Student: The target is a PD-(D/E)XK nuclease domain-containing protein from an unclassified Marinitoga, possibly just one domain: KRYGLVKKYILDYPNLEVKNSFSKLILEANYGLKEDELEIVNEIYIKIAENDIKGLIEEIKKIISAIPYNLHKKEEKYYHSLIFTIIASAGIDVKAEELTNLGRSDLVIDFDERIYLFEIKVDKSAIDAINQIKEKKYYEKYKGKEIYIIGINIDSEKRNIDDYIIEKI

The starting nanobody, numbered sequentially along its chain, is: QVKLQESGGGLVQPGESLTLSCAVSVRNFRNIIVGWYRQAPGKQREMVASILPFGYTIYLDSVKGRFTVSRDNTKNTVKLQMNSLKPEDTAIYYCNAFNFGRGSFGAYWGQGTQVTVSS

Predicted structure:
Amino acid sequence: KRYGLVKKYILDYPNLEVKNSFSKLILEANYGLKEDELEIVNEIYIKIAENDIKGLIEEIKKIISAIPYNLHKKEEKYYHSLIFTIIASAGIDVKAEELTNLGRSDLVIDFDERIYLFEIKVDKSAIDAINQIKEKKYYEKYKGKEIYIIGINIDSEKRNIDDYIIEKI
Amino acid sequence: QVKLQESGGGLVQPGESLTLSCAVSVRNFRNIIVGWYRQAPGKQREMVASILPFGYTIYLDSVKGRFTVSRDNTKNTVKLQMNSLKPEDTAIYYCNAFNFGRGSFGAYWGQGTQVTVSS
């Protein structure tokens, strides 16, 4: 299984060197990430490919913790933008602010017919995030696919993810 | 393919305002980073302002409080409102977009628009 996953990753890799170069520049320029901290971006792709959502979140936490404390902002826009950029930099097709008939979801990943819907709150709760996904039914447009919803909360004093909830629909 | 078209440059006096506009032709405008850069004669190009997905913004220190970047996701445009212009702001201003999309991944530049602030 991991052998087949590594082979698929290599085959999907036609412009990865270019993507890695630009992605490192974007993360460094906009968020102050050090170059040596960017090696963990490749683990983001592997965790998604393995459908290891908990592992994905832990890798995101590692990257967020590598940002100097004085560069963090308390705003949801900052953390939304940061998490989007981390995932997009890993070469994952991620969409920000996907429109639905009942609202706008935060992040949507479509990988191998699996849909990952993220809602991200700051200084609230992961359950608030999950409840919003369910109330707005962001997943209805993806009916027929394998769907996971993920509620994430950021603690602005800890400057990182402090709680998350993962549910399969 | 990502295409950018700047407009709004011109000649103004110190203290006046200009609005630069960048029309971006791209499939998923919400997912791109758009920035304004400037280059004065004999100097390196520098980032002036950047607006990221979700509307997070970053500014060069010397323009904070005078310049405001905004995006209109329905018109696929980004604007740079430049107030209280100074001669030091004289430069060619470039719109830049970074696209994460498959097949068009990378940085893209407009042709630039001249802003001249004379005494």

Tutor: Every structure and outcome here comes from computational prediction, not from an assay.

Student: In the first round, does the nanobody's R30W variant hold on to the target more tightly?

Tutor: Seemingly not; its predicted grip stays similar. In CDR1, R30 forms a salt bridge with target E97 but also sits near the like charge of target R104. Tryptophan finds no lasting contact, while binder A107 gains one with target F22. Losing both an attraction and a repulsion may roughly cancel out. The starting design remains the parent sequence, on which new swaps are made.

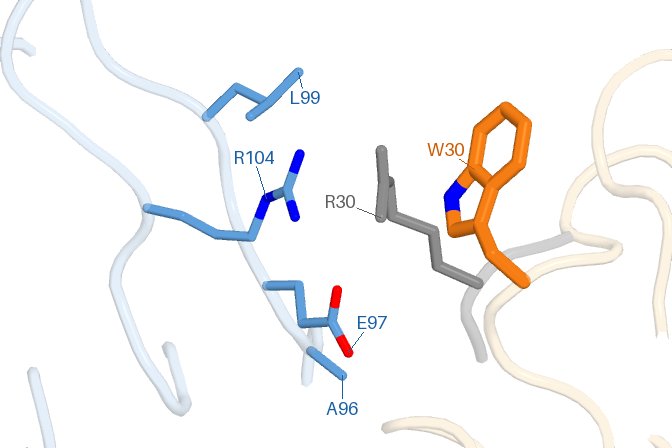
R30W is shown near target A96, E97, L99 and R104, with the old side chain gray, the new one orange and target residues blue. Dashes in these pictures mark polar contacts in a single prediction; the text goes by what most predictions agree on, which may be fewer bonds.

Student: What does P53N/F54M/F100Y mean for target engagement?

Tutor: Probably far weaker engagement, by the prediction. In the parent sequence, P53 and F54 in CDR2 and F100 in CDR3 all lean on target F84. The variant cannot be placed reliably. Disturbing that hydrophobic cluster is a plausible cause, but no single swap can be blamed.

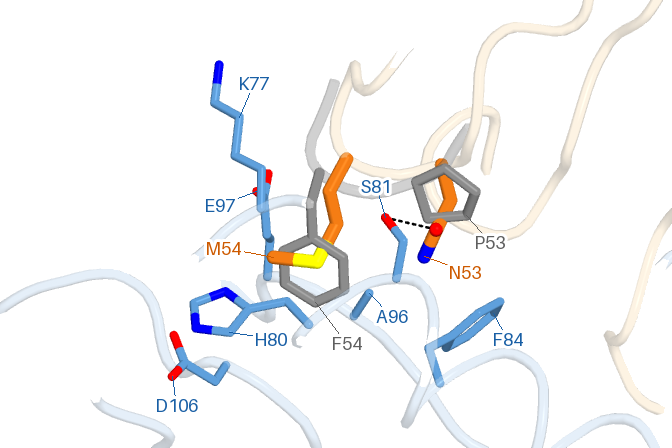
F54M and P53N are shown with target H80, S81, F84, A96 and E97.

Student: Does R30N/F100Y favour or disfavour binding?

Tutor: It is predicted to disfavour binding. Asparagine gives up the salt bridge and only grazes target A96 and E97. Tyrosine keeps the phenylalanine's contacts with target F84 and A88 and adds S89. This round alone cannot separate their effects.

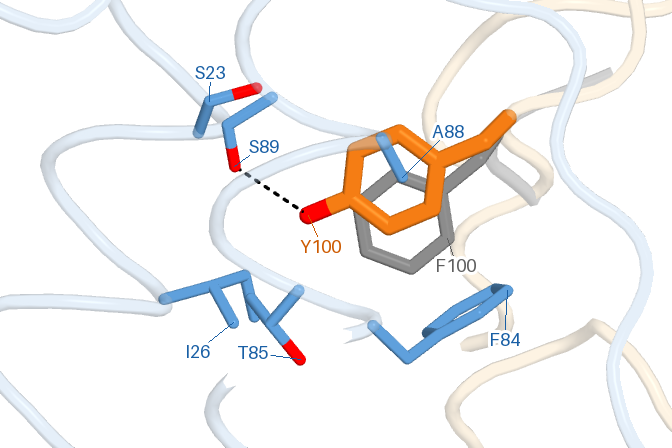
F100Y is shown beside target F84, T85, A88 and S89.

Student: Does N31P/S50G/G106V hold on more tightly?

Tutor: Seemingly not; its modelled grip loosens greatly, and no dependable pose emerges. Binder S50 and G106 only brush the target, but N31 in CDR1 rests against target F84 and hydrogen-bonds to the backbone of V94 and A96. Proline cannot donate such bonds, though any of these swaps could also alter loop shape.

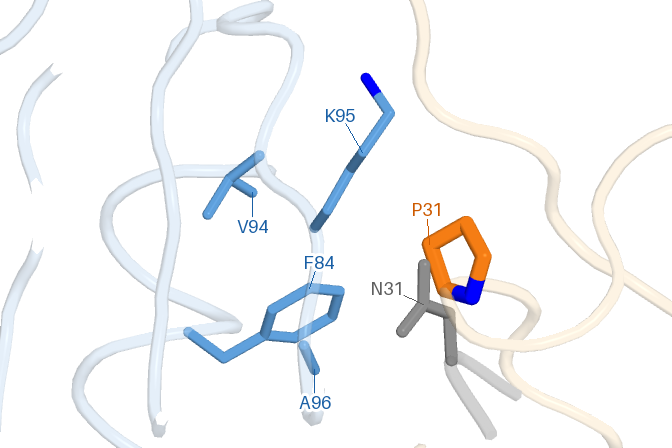
N31P is shown with target F84, V94, K95 and A96.

Student: Predict the consequence of F100L for engagement.

Tutor: Weaker engagement is expected. Leucine still reaches target A88, but trades F84 for F22 and I26. Since it remains hydrophobic, this CDR3 position may need the size and flat shape of phenylalanine as well as its greasiness.

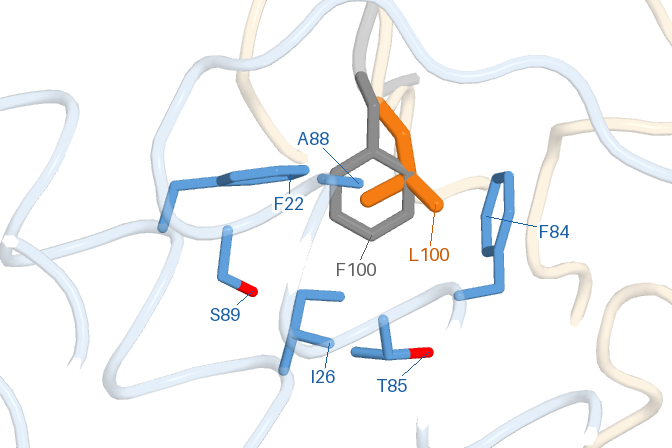
F100L is shown among target F22, I26, F84 and A88.

Student: Comment on whether L52I/Y56R/F105Y favours binding.

Tutor: It strongly disfavours predicted binding. In CDR2, L52 lies against target N30, Y31 and S81, and binder Y56 against target K73, K77 and Y78. In CDR3, F105 meets target K19. An arginine near those lysines might be repelled, but with several swaps and no trustworthy pose, that is conjecture.

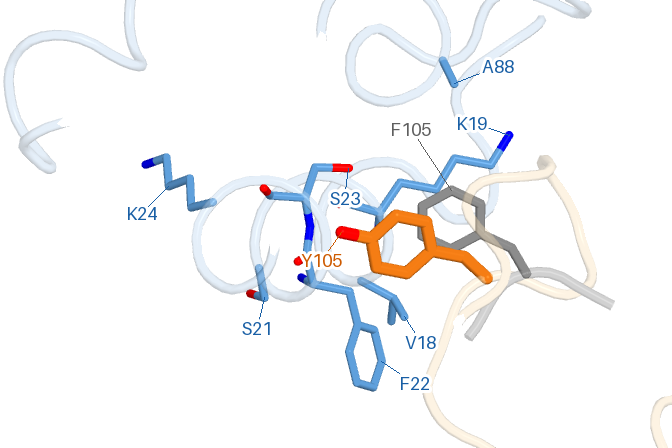
F105Y, laid onto the earlier design's pose, is shown near target V18, K19 and F22.

Student: Does F54T tighten the hold?

Tutor: Seemingly not; the computed grip loosens sharply. Binder F54 nestles among target H80, S81, F84, A96, E97, D106 and L107, and with threonine the nanobody has no convincing placement. A short, branched side chain probably leaves much of that pocket empty.

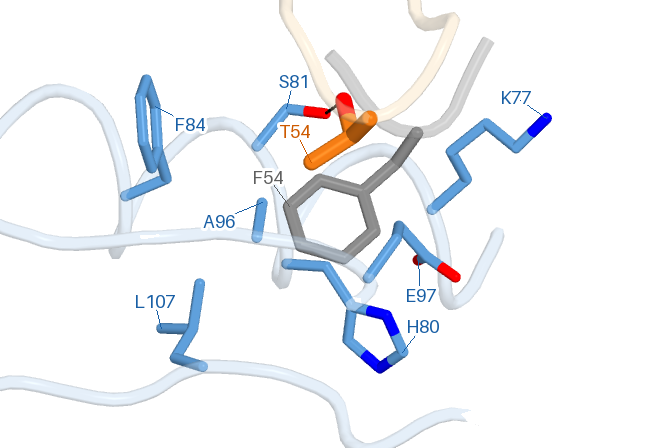
F54T is shown with target H80, S81, F84, A96 and L107.

Student: What should I expect for engagement with F54W/F105L?

Tutor: Probably much weaker engagement, as the model has it. The swaps change the ring in that pocket and the ring against target K19, and the resulting pose is too uncertain to read. Tryptophan may be too bulky for the pocket, although the leucine could also contribute.

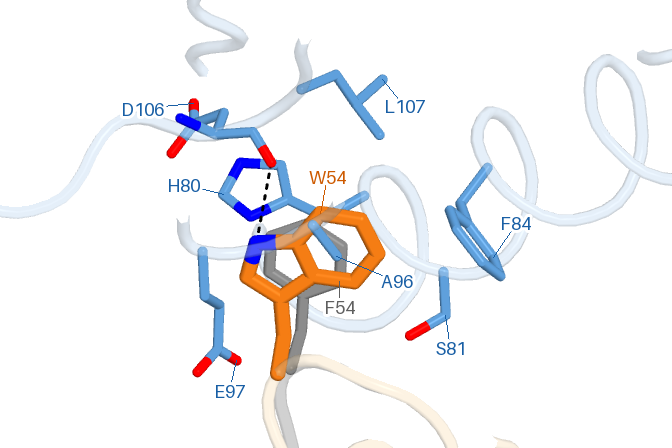
F54W is shown among target H80, F84, E97, D106 and L107.

Student: Does F100Y on its own favour or disfavour binding?

Tutor: It disfavours binding in the prediction. The ring still meets target F84 and A88, but other contacts change. Binder N31 and F54 lose touch with target F84, and binder L52 with target N30, while binder N31 settles against target A96. Accommodating the hydroxyl may nudge the neighbouring loops. This swap could also account for the setback with R30N/F100Y.

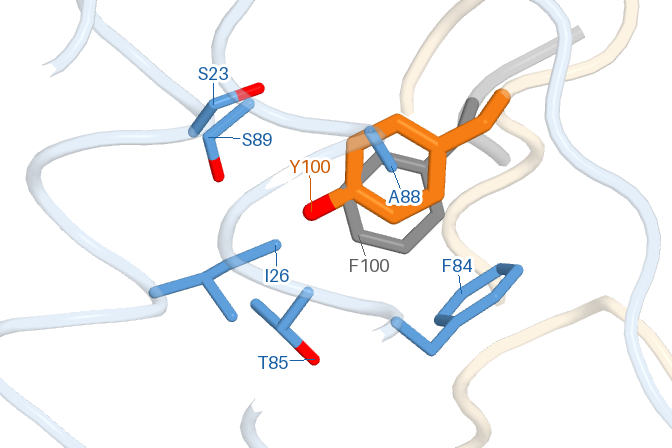
F100Y is shown near target I26, F84, A88 and S89.

Student: Does P53Q/F105W/A107W grip the target more firmly?

Tutor: Seemingly not; its predicted grip is far looser. Binder P53 normally rests on target F84, binder F105 meets target K19, and binder A107 skims target F22. All become larger, so crowding is possible, but there is no reliable pose to confirm it. The parent sequence is still the starting design.

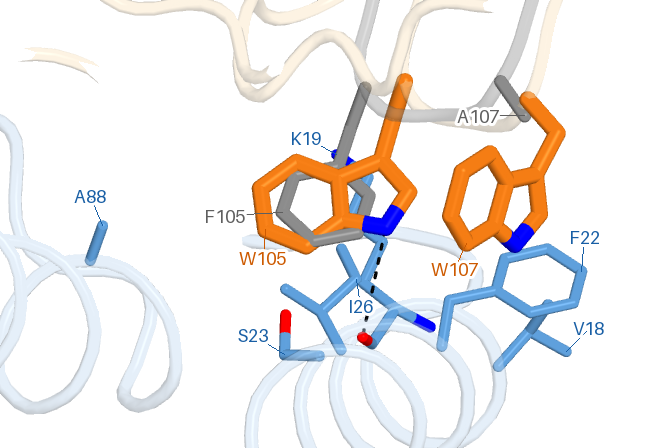
F105W and A107W are shown with target V18, K19, F22 and I26.

Student: Predict how F54Y/A107L affects engagement.

Tutor: Stronger engagement is predicted, and this becomes the parent sequence. Tyrosine keeps the pocket contacts except target L107 and adds a hydrogen bond to the backbone of target D106. In CDR3, leucine presses against target F22, which alanine hardly reached. A hydroxyl with a partner and fuller hydrophobic contact both make sense, but neither swap is tested alone.

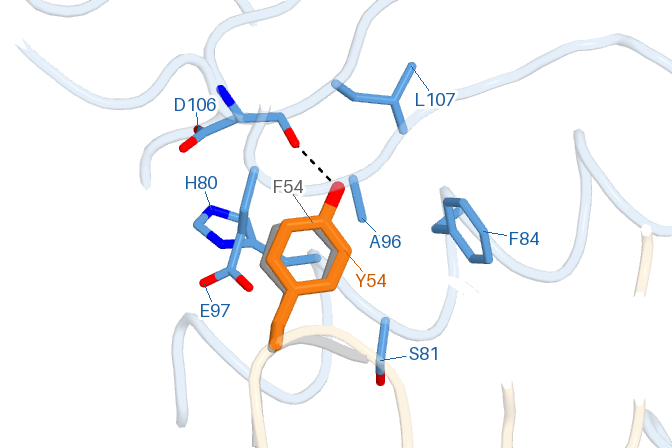
F54Y is shown with target H80, S81, F84, E97 and D106.

Student: On that parent sequence, does R30Y/F100M favour binding?

Tutor: It heavily disfavours modelled binding. Tyrosine forfeits the salt bridge to target E97 and only brushes R104. Methionine retains target F84 and A88 but drops S89, which phenylalanine reaches in this parent sequence. Binder N31 also loses its hydrogen bond to target V94. These losses may add up, though their shares are unclear.

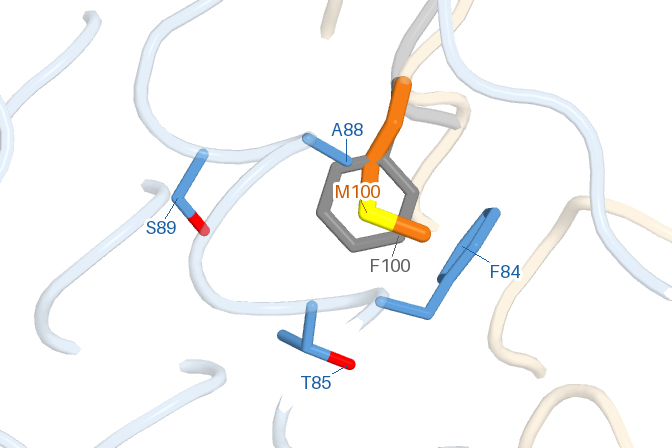
F100M is shown beside target F84, T85, A88 and S89.

Student: Does the S50N variant hold on more tightly?

Tutor: Seemingly yes; the computed grip improves, and S50N joins the parent sequence. This CDR2 serine already hydrogen-bonds to target N30, and asparagine does too, while binder R30 gains contact with target L99. The longer amide may offer better bonding geometry, but the contacts do not clearly explain the gain.

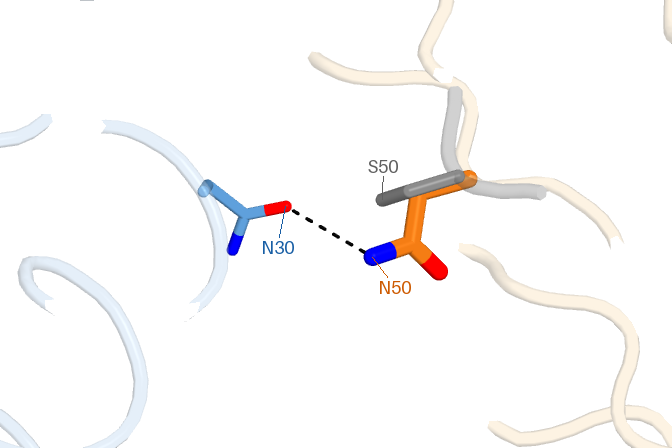
S50N is shown next to target N30.

Student: What is the consequence of L52I for engagement?

Tutor: Probably weaker engagement, going by the prediction. Isoleucine keeps target Y31 and S81 but loses N30. Binder R30 lets go of target E97 and L99, and binder N31 slips off target F84. New contacts from binder Y37, N50 and Y56 apparently do not compensate. Branching closer to the backbone may change how CDR2 sits in this setting.

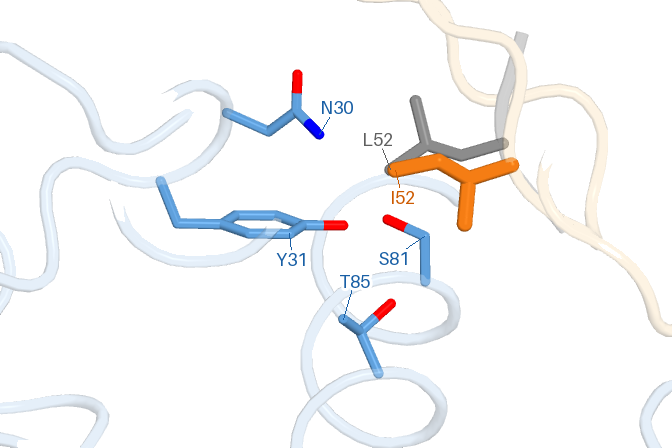
L52I is shown with target N30, Y31, S81 and T85.

Student: Comment on whether F98W/F100I favours or disfavours binding.

Tutor: It is expected to disfavour binding severely. In CDR3, tryptophan keeps target F22 and I26 and adds L25. Isoleucine gains those same F22 and I26 but leaves target F84 and S89, and binder N31 loses its bond to target V94. The departure from F84 echoes F100L and may matter, although the tryptophan cannot be cleared.

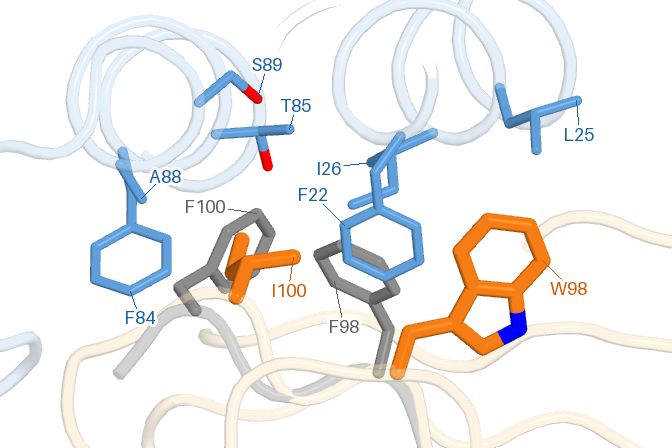
F100I and F98W are shown among target F22, L25, I26, F84 and A88.

Student: Does L52I/G55D/I58E hold the target more tightly?

Tutor: Seemingly yes; its predicted grip tightens, and these CDR2 swaps are kept. Glutamate preserves the old contact with target N30 and adds a salt bridge to K73. Aspartate, like the glycine before it, only grazes target K77. The pose shifts, and binder I52 now retains target N30 alongside Y31 and S81.

Binder I33 and Y37 gain target F22 and L25 respectively, while binder R30 loses target L99. Binder N31 trades target F84 and the V94 bond for contact with K95. Since L52I alone is a setback, the acidic swaps probably help by complementing the lysines, though their roles cannot be separated.

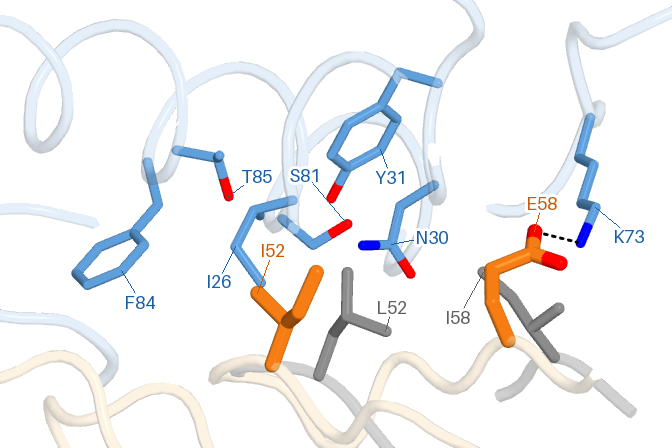
L52I and I58E are shown with target N30, Y31, K73 and S81.

Student: Which design is best overall?

Tutor: That one, carrying S50N/L52I/F54Y/G55D/I58E/A107L. It is predicted to bind far better than the start, with a confidently modelled interface: QVKLQESGGGLVQPGESLTLSCAVSVRNFRNIIVGWYRQAPGKQREMVANIIPYDYTEYLDSVKGRFTVSRDNTKNTVKLQMNSLKPEDTAIYYCNAFNFGRGSFGLYWGQGTQVTVSS

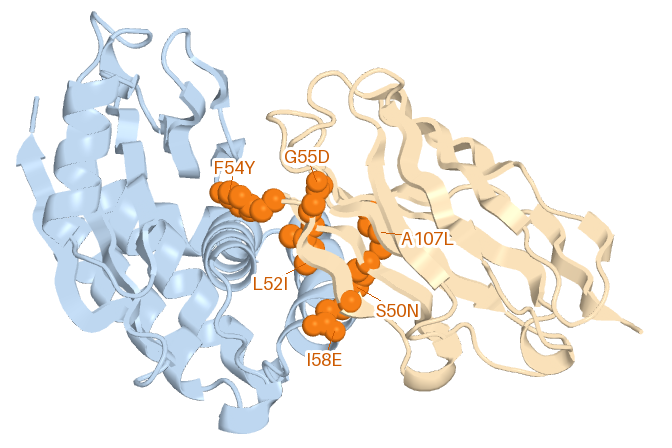
The whole final complex is shown with the target pale blue, the binder pale orange and side chains that differ from the start as orange spheres.

Student: So what does this target want from a binder?

Tutor: The predictions favour well-fitted aromatic rings surrounded by matching polar groups. At binder position 54, tyrosine fills the pocket beside target F84 and bonds to the backbone of D106. At binder 100, phenylalanine beats both leucine and tyrosine, so a hydroxyl that suits one site need not suit another. Binder I33 and F98 cover the hydrophobic patch at target F22 and I26, binder P53 sits on target F84, and binder Y56 lies along target K77 and Y78.

Around that core, they favour asparagines at binder 31 and 50, bonding to the target's A96 backbone and N30 respectively, and acidic residues near target K73 and K77. Binder 30 tolerates tryptophan, whereas isoleucine at binder 52 depends on its neighbours.

They argue against shrinking binder 54 to threonine or replacing binder F100. Tryptophan at binder 54, proline at 31, arginine at 56 and replacements at 53 or 105 also deserve caution, though that evidence comes only from combined swaps.